# Fitting a Helical Minibinder to Heterodisulfide Reductase Subunit A-like Protein

This site on a bacterial heterodisulfide reductase subunit A-like protein mixes nonpolar side chains with charged groups and exposed backbone. A binder must cover the greasy patches while supplying partners for the polar atoms it removes from water.

Target sequence: MEIKVLLCNCKGLCDSFKDSDMNKLPFEVESDLDVKYTVLSPQLCGQGGNAILEEAMKAAKPDSYLLVGACAPKAQEKLFKKLIRATGFNEKHFIPVDIRGTDNAGILDRLRGSVEGVLKQAEAEPSPAT

Starting minibinder, 88 residues: YLRAYRAMFERHFRNAENVIEELKTSKRETAIRAREESYNLKFRAWDLEIDALGRRGSPDARRLARYLRRRADEVKRRFRAAIARALA

Predicted structure:
């Protein structure tokens, strides 16, 4: 089981110290959470971000999870639905997380909760009767 | 304290190596460029943290900072080579 983290820096109105957050957040995530890697994109719904998402989804194993920290989960689902379908990625392993409107500590707390949720989900998946 | 700092950086290096591995099969230039840009930011964070560790002044902290700098430079070199190969 592996968790890959993708972060969107699509900041609009709530930007305080943009360069500090960008410089620190992926480092802080990998410092704090046991994930396979973290990649920051300035806009996941743009060409570069979609290309990263597509390649991560195509490289996915059946036990791979994508934890996507960006806008509202419902918006993320709409934005990336076509890509998930085109790649054959398991939509239940696409884990959207809203990282807006908080600081780095808040983002880390939300991501930690999501990682814990993935672990619980992976344990709850049906396994062979033994 | 310093053991935890080293372990944290070893995770960072290992994670960067995971991305290097994915770059071997990466075909789309925009995906390759996006990973490059993301890692340039992360490399800056590595440099800042290693520099801060070295400025603490204790012999153990300076020795660890030199080790981490050497490891970080090696990983950066490999990452940049992987980017260049993927773009070729």
């Amino acid at each position: 089981m592996e968790i890959k983290v993708l972060l969107c820096n699509c900041k609009g109105l709530c930007d305080s110290f943009k360069d500090s957050d960008m410089n620190k957040l992926p480092f802080e995530v990998e410092s704090d959470l046991d994930v396979k890697y973290t990649v920051l994109s300035p806009q996941l719904c743009g060409q570069g971000g979609n290309a990263i998402l597509e390649e991560a989804m195509k490289a996915a194993k059946p036990d791979s999870y994508l934890l996507v920290g960006a806008c509202a989960p419902k918006a993320q689902e709409k934005l990336f639905k076509k890509l998930i379908r085109a790649t054959g990625f398991n939509e239940k392993h696409f884990i959207p997380v809203d990282i807006r409107g908080t600081d780095n500590a808040g983002i880390l707390d939300r991501l930690r909760g999501s990682v814990e949720g993935v672990l619980k989900q992976a344990e709850a998946e049906p396994s062979p009767a033994t | 304290y310093l053991r935890a700092y080293r372990a944290m950086f070893e995770r960072h290096f290992r994670n960067a190596e995971n991305v290097i591995e994915e770059l071997k099969t990466s075909k789309r230039e925009t995906a390759i460029r996006a990973r490059e840009e993301s890692y340039n930011l992360k490399f800056r964070a590595w440099d800042l943290e290693i520099d801060a560790l070295g400025r603490r002044g204790s012999p153990d902290a300076r020795r660890l900072a030199r080790y981490l700098r050497r490891r970080a430079d090696e990983v950066k070199r490999r990452f940049r080579a992987a980017i260049a190969r993927a773009l070729a």

All structures and binding effects described here are computed rather than measured. Each mutant is compared with its parent, the best design so far, and only a mutant that outperforms the parent passes on its substitutions.

## 1. L to I at position 41

Binder L41, in helix 2, only grazes target N23 and L40. The mutant scores level with the parent, so leucine stays. Isoleucine rests against N23, apparently too similar a side chain to matter.

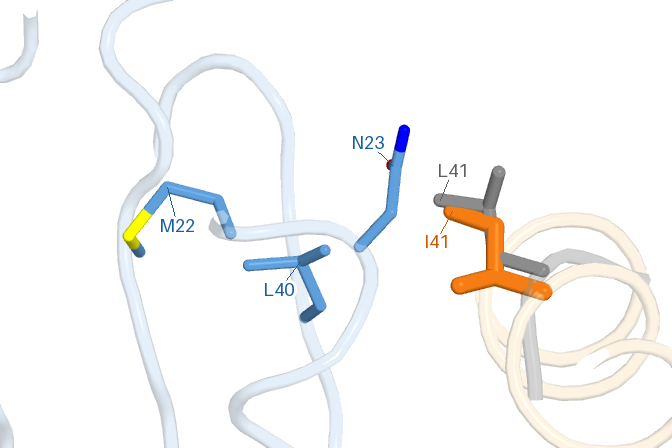
L to I at position 41, with the old side chain gray, the new one orange, and target M22, N23 and L40 blue. These views use one predicted model apiece and draw its polar contacts as dashes; some don't hold up in repeat predictions, and the text doesn't count them.

## 2. A to I at position 34

Binder A34, in helix 2, touches target I52. The substitution is predicted to strengthen binding and is carried forward. Isoleucine keeps that contact and reaches target S41, P42 and G48, while binder R11 and R35 gain packing. The branched side chain probably fills space that a methyl group leaves empty.

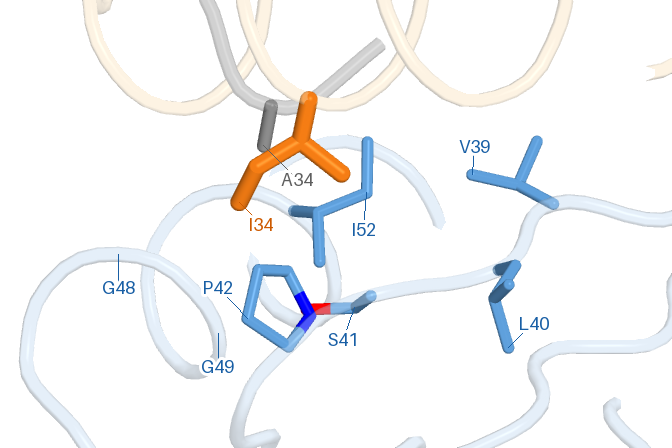
A to I at position 34, with target S41, P42, G48, I52 and their neighbors.

## 3. H to Y at position 12

Binder H12, in helix 1, lies against target F27 and E30 and hydrogen-bonds to S31. The mutant underperforms in silico. Tyrosine retains these partners, but binder R11 loses contact with target D34, and binder N15 loses its hydrogen bond to E30. The larger ring may fit this space less comfortably.

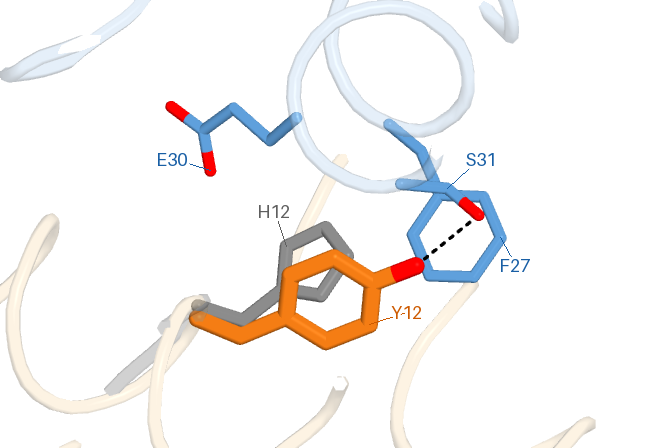
H to Y at position 12, beside target F27, E30 and S31.

## 4. T to G at position 30

Binder T30, in helix 2, brushes target G48 and A51. Predicted binding is essentially unchanged. Glycine keeps only a glancing contact with G48, suggesting that the threonine side chain contributes little.

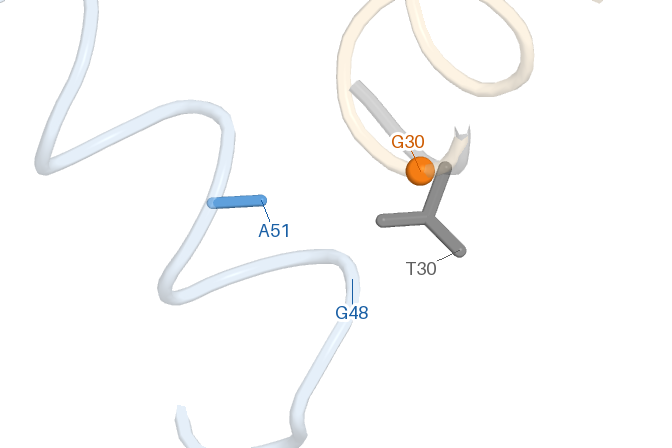
T to G at position 30, near target G48 and A51.

## 5. A to S at position 31

Binder A31, in helix 2, sits against target A51 and I52. The mutant scores about the same as the parent. Serine preserves the packing and adds a hydrogen bond to target E55, which may merely repay the cost of taking its hydroxyl out of water.

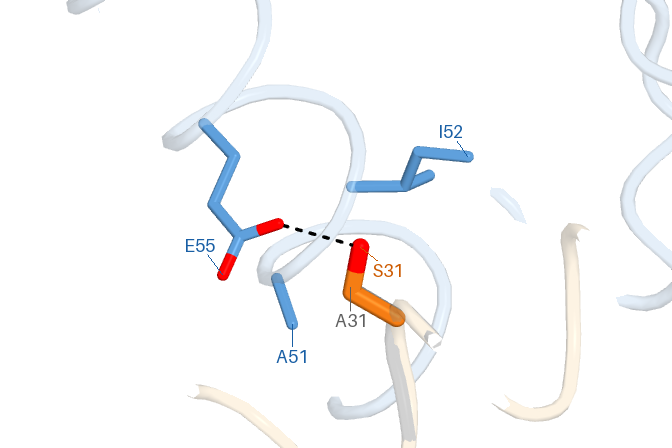
A to S at position 31, with target A51, I52 and E55.

## 6. R to K at position 28

Binder R28, in the loop between helices 1 and 2, contacts target A51 and E55, forms a salt bridge with E54 and hydrogen-bonds to E55 through its backbone. Expected affinity hardly moves. Lysine gives up only the packing against E55, and seems an adequate stand-in.

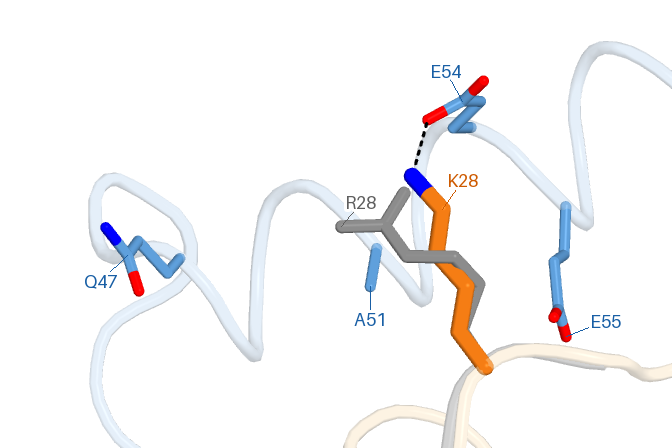
R to K at position 28, near target Q47, A51, E54 and E55.

## 7. H to R at position 12

The parent's H12 sets a compact ring among target F27, E30 and S31. The substitution is predicted to weaken binding. Arginine reaches the same residues, but binder N15 loses its packing and hydrogen bond with E30. As with tyrosine, bulk is a plausible cause, and a positive charge near the glutamate does not appear to compensate.

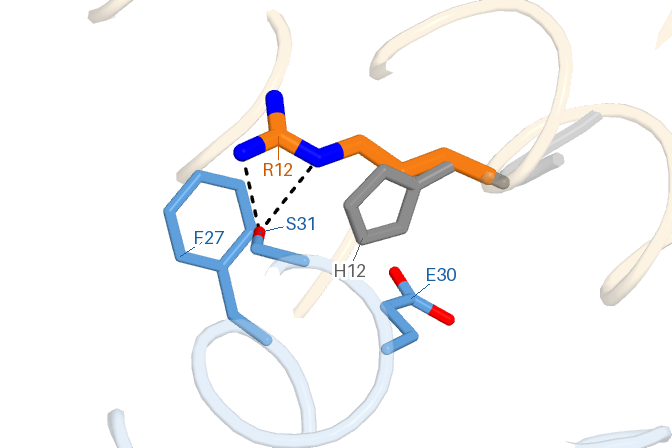
H to R at position 12, with target F27, E30 and S31.

## 8. L to P at position 41 and R to K at position 44

In helix 2, binder L41 now touches target N23, while binder R44 has no lasting target contact. The mutant matches the parent in silico. Proline still meets N23, and lysine finds no steady partner. Proline usually strains a helix, and the contacts do not explain its tolerance here.

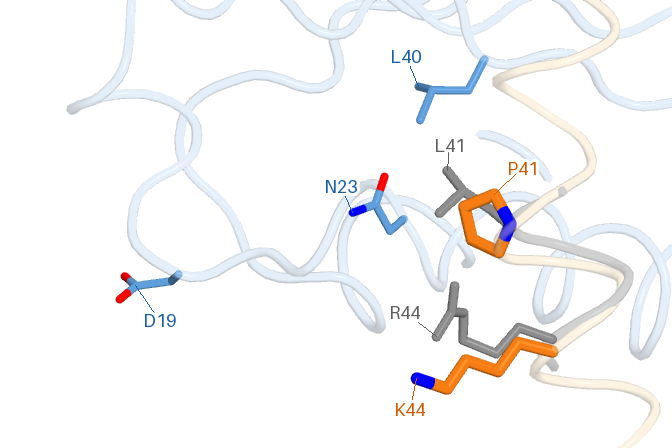
L to P at position 41 and R to K at position 44, with target D19, N23 and L40.

## 9. R to W at position 28 and A to I at position 31

Binder R28 engages target A51, E54 and E55, and binder A31 meets target A51 and I52. Together, the substitutions are predicted to destabilize the complex. Isoleucine adds packing against E55, but tryptophan makes no steady contact, and binder K27, R35 and S38 lose interactions. Added bulk may unseat this region, although neither substitution can be blamed alone.

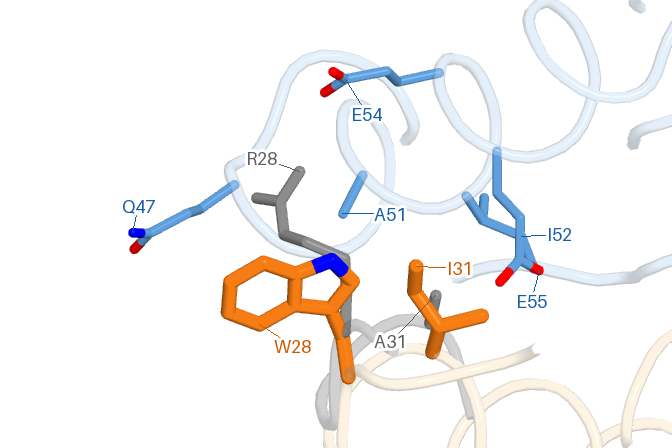
R to W at position 28 and A to I at position 31, near target A51, I52, E54 and E55.

## 10. R to V at position 35 and K to Y at position 42

In helix 2, binder R35 touches target I52. Binder K42 contacts target F27, forms a salt bridge with E30 and hydrogen-bonds to the T38 backbone. The mutant scores on a par with the parent.

Tyrosine lies against target P26, F27 and E30 and bonds to the P26 and T38 backbones, while valine only skims target V39 and I52. Binder S26 and K27 lose their hydrogen bonds to target E55. Gains and losses may cancel.

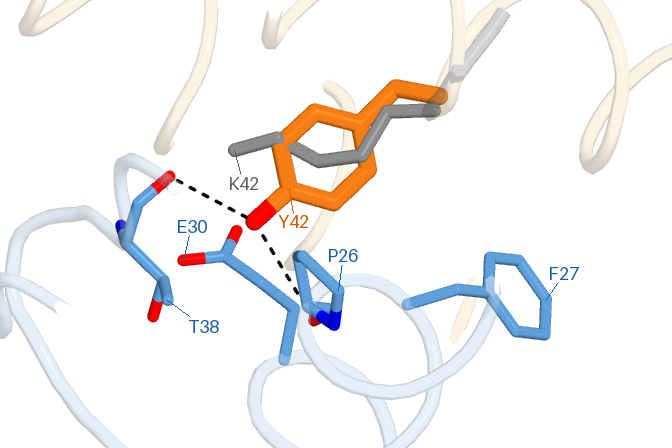
K to Y at position 42, with target P26, F27, E30 and T38.

## 11. S to N at position 26

Binder S26, in the loop, hydrogen-bonds to target E55. Predicted binding holds steady. Asparagine touches E55 without forming that bond, which suggests the bond is dispensable.

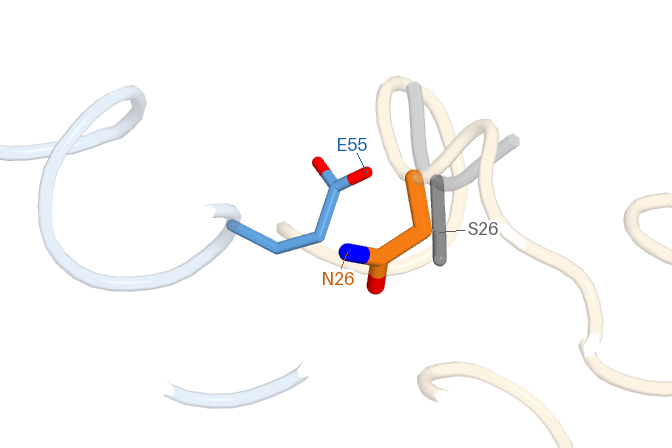
S to N at position 26, beside target E55.

## 12. E to R at position 22

Binder E22, in helix 1, forms a salt bridge with target K4 and both touches and hydrogen-bonds to target Y37. The substitution is expected to reduce affinity. Arginine holds neither partner, and binder K27 loses its backbone bond to target E55. Reversing the charge probably turns attraction to K4 into repulsion.

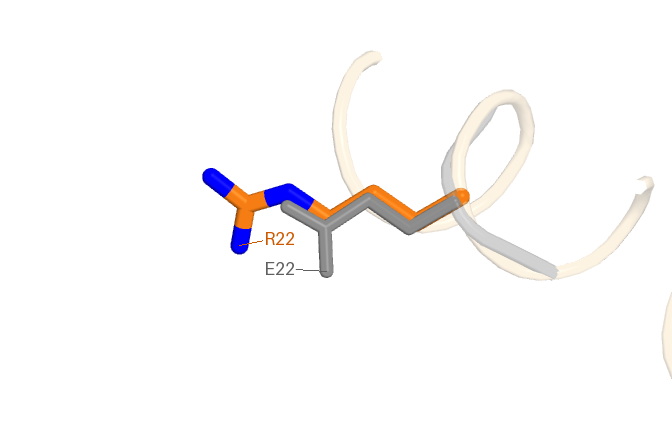
E to R at position 22, with the old binder overlaid on the new pose and no target residue near enough to draw.

## 13. Y to E at position 39

Binder Y39, in helix 2, makes only marginal contact with target E30, Y37 and T38. The mutant scores above the parent and replaces it. Glutamate merely grazes T38, so the contacts do not explain the gain.

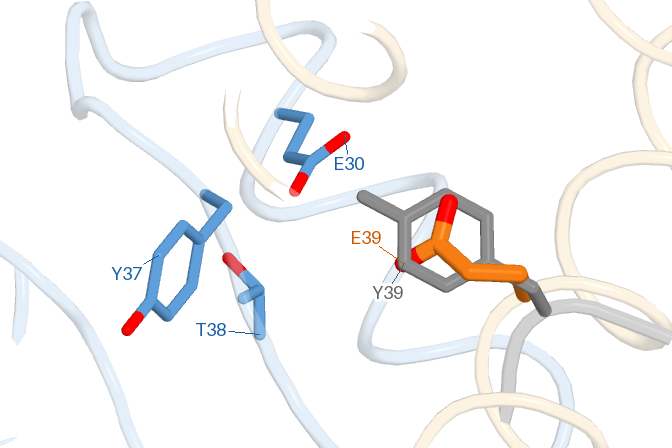
Y to E at position 39, near target E30, Y37 and T38.

## 14. Y to G at position 1 and E to S at position 49

Binder Y1, at the N terminus, has no steady target contact, while binder E49, in helix 2, lies against target F27. The mutant far outperforms the parent in silico, and both substitutions are kept.

Glycine also lacks a partner and serine scarcely reaches F27, but binder F9 regains a contact with that ring seen in the starting design. Binder R35 gains a hydrogen bond to target Y37. Removing a carboxylate from a nonpolar patch may help, though the two effects cannot be separated.

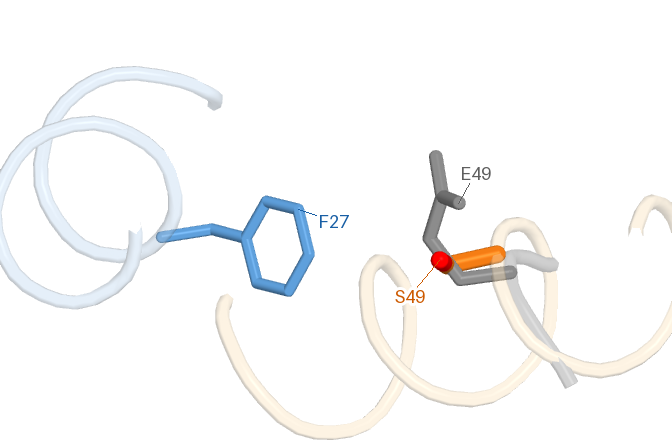
E to S at position 49, beside target F27.

## 15. S to H at position 38

Binder S38, in helix 2, nestles against target strand residues V39 and L40 and hydrogen-bonds to the L40 backbone. The mutant scores below the parent. Histidine keeps these interactions, reaches target P26 and bonds to the T38 backbone, yet binder I34 loses contact with target I52. The ring may wedge the helix away from more valuable packing.

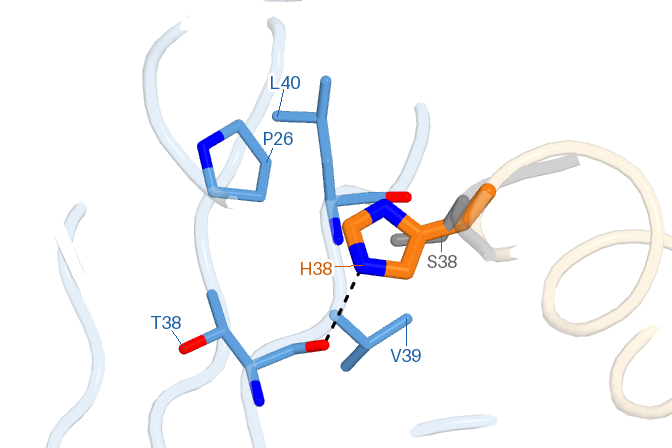
S to H at position 38, with target P26, T38, V39 and L40.

## 16. R to H at position 35

Binder R35 now hydrogen-bonds to target Y37 and touches I52. Expected affinity stays about the same. Histidine leans on both residues, perhaps offsetting the lost bond. Binder N15 also loses its hydrogen bond to target E30, so that loss alone is unlikely to explain the position 12 results.

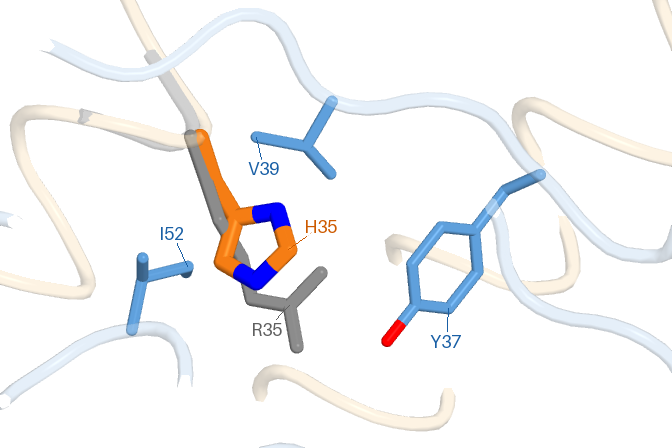
R to H at position 35, near target Y37, V39 and I52.

## 17. R to A at position 28

Binder R28 pairs its charge with target E54 and lies along A51 and E55. The substitution is neutral in silico. Alanine retains only the backbone hydrogen bond to E55, implying that the salt bridge and side-chain packing add little.

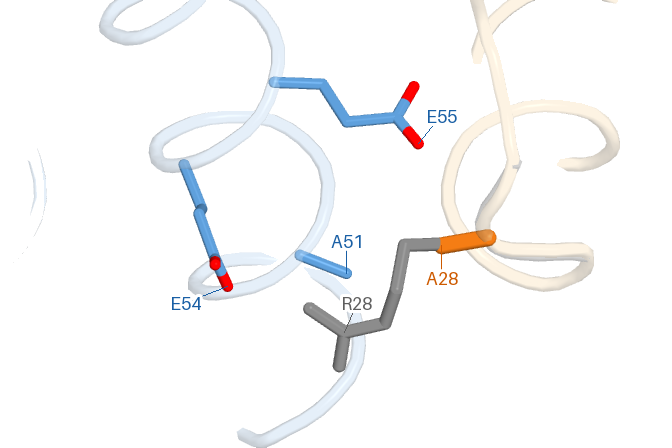
R to A at position 28, with target A51, E54 and E55.

## 18. N to V at position 15 and R to F at position 28

Binder N15, in helix 1, touches target E30, K36 and Y37 and hydrogen-bonds to E30 and the V35 backbone. Binder R28 engages target A51, E54 and E55. The mutant scores level with the parent, which is retained.

Valine preserves the packing without the hydrogen bonds. Phenylalanine covers arginine's partners and keeps the backbone bond to E55. Polar side chains thus seem optional at both positions, although opposing effects could be hidden in the pair.

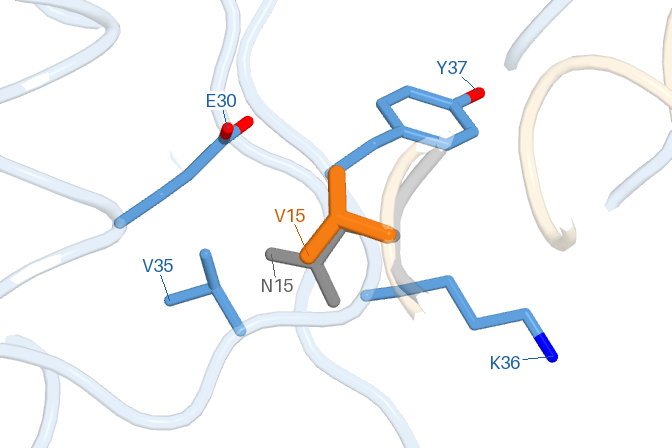
N to V at position 15, with target E30, V35, K36 and Y37.

## What the target asks of a binder

The best design is mutant 14, which scores far above the start and has a confidently predicted interface. It carries Y to G at position 1, A to I at position 34, Y to E at position 39 and E to S at position 49.

Final sequence: GLRAYRAMFERHFRNAENVIEELKTSKRETAIRIREESENLKFRAWDLSIDALGRRGSPDARRLARYLRRRADEVKRRFRAAIARALA

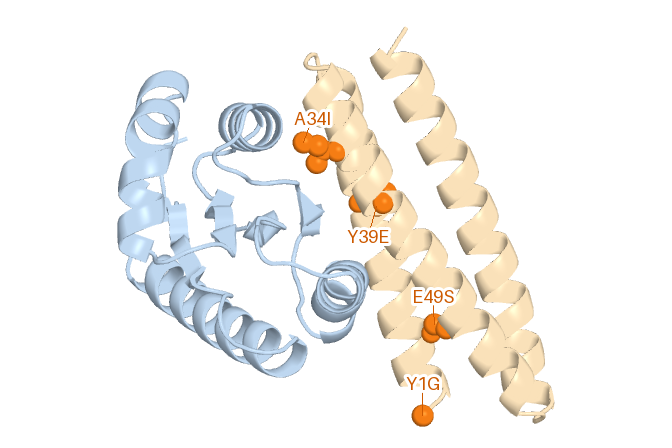
The final complex, with the target pale blue, the binder pale orange and side chains that differ from the start as orange spheres.

The predictions favor a branched nonpolar side chain at binder position 34, against target P42, G48 and I52, and an acid at position 22, facing target K4 and Y37. They prefer histidine at position 12, beside target S31, and a small serine at position 38, against the target strand. Binder F9, H12, A45 and W46 surround target F27. Serine at position 49 is favored jointly with glycine at position 1, and glutamate is preferred to tyrosine at position 39.

Binder positions 26, 28, 30, 35 and 41 tolerate some variation. The predictions disfavor arginine at position 22, larger side chains at 12 or 38, and tryptophan at 28 combined with isoleucine at 31.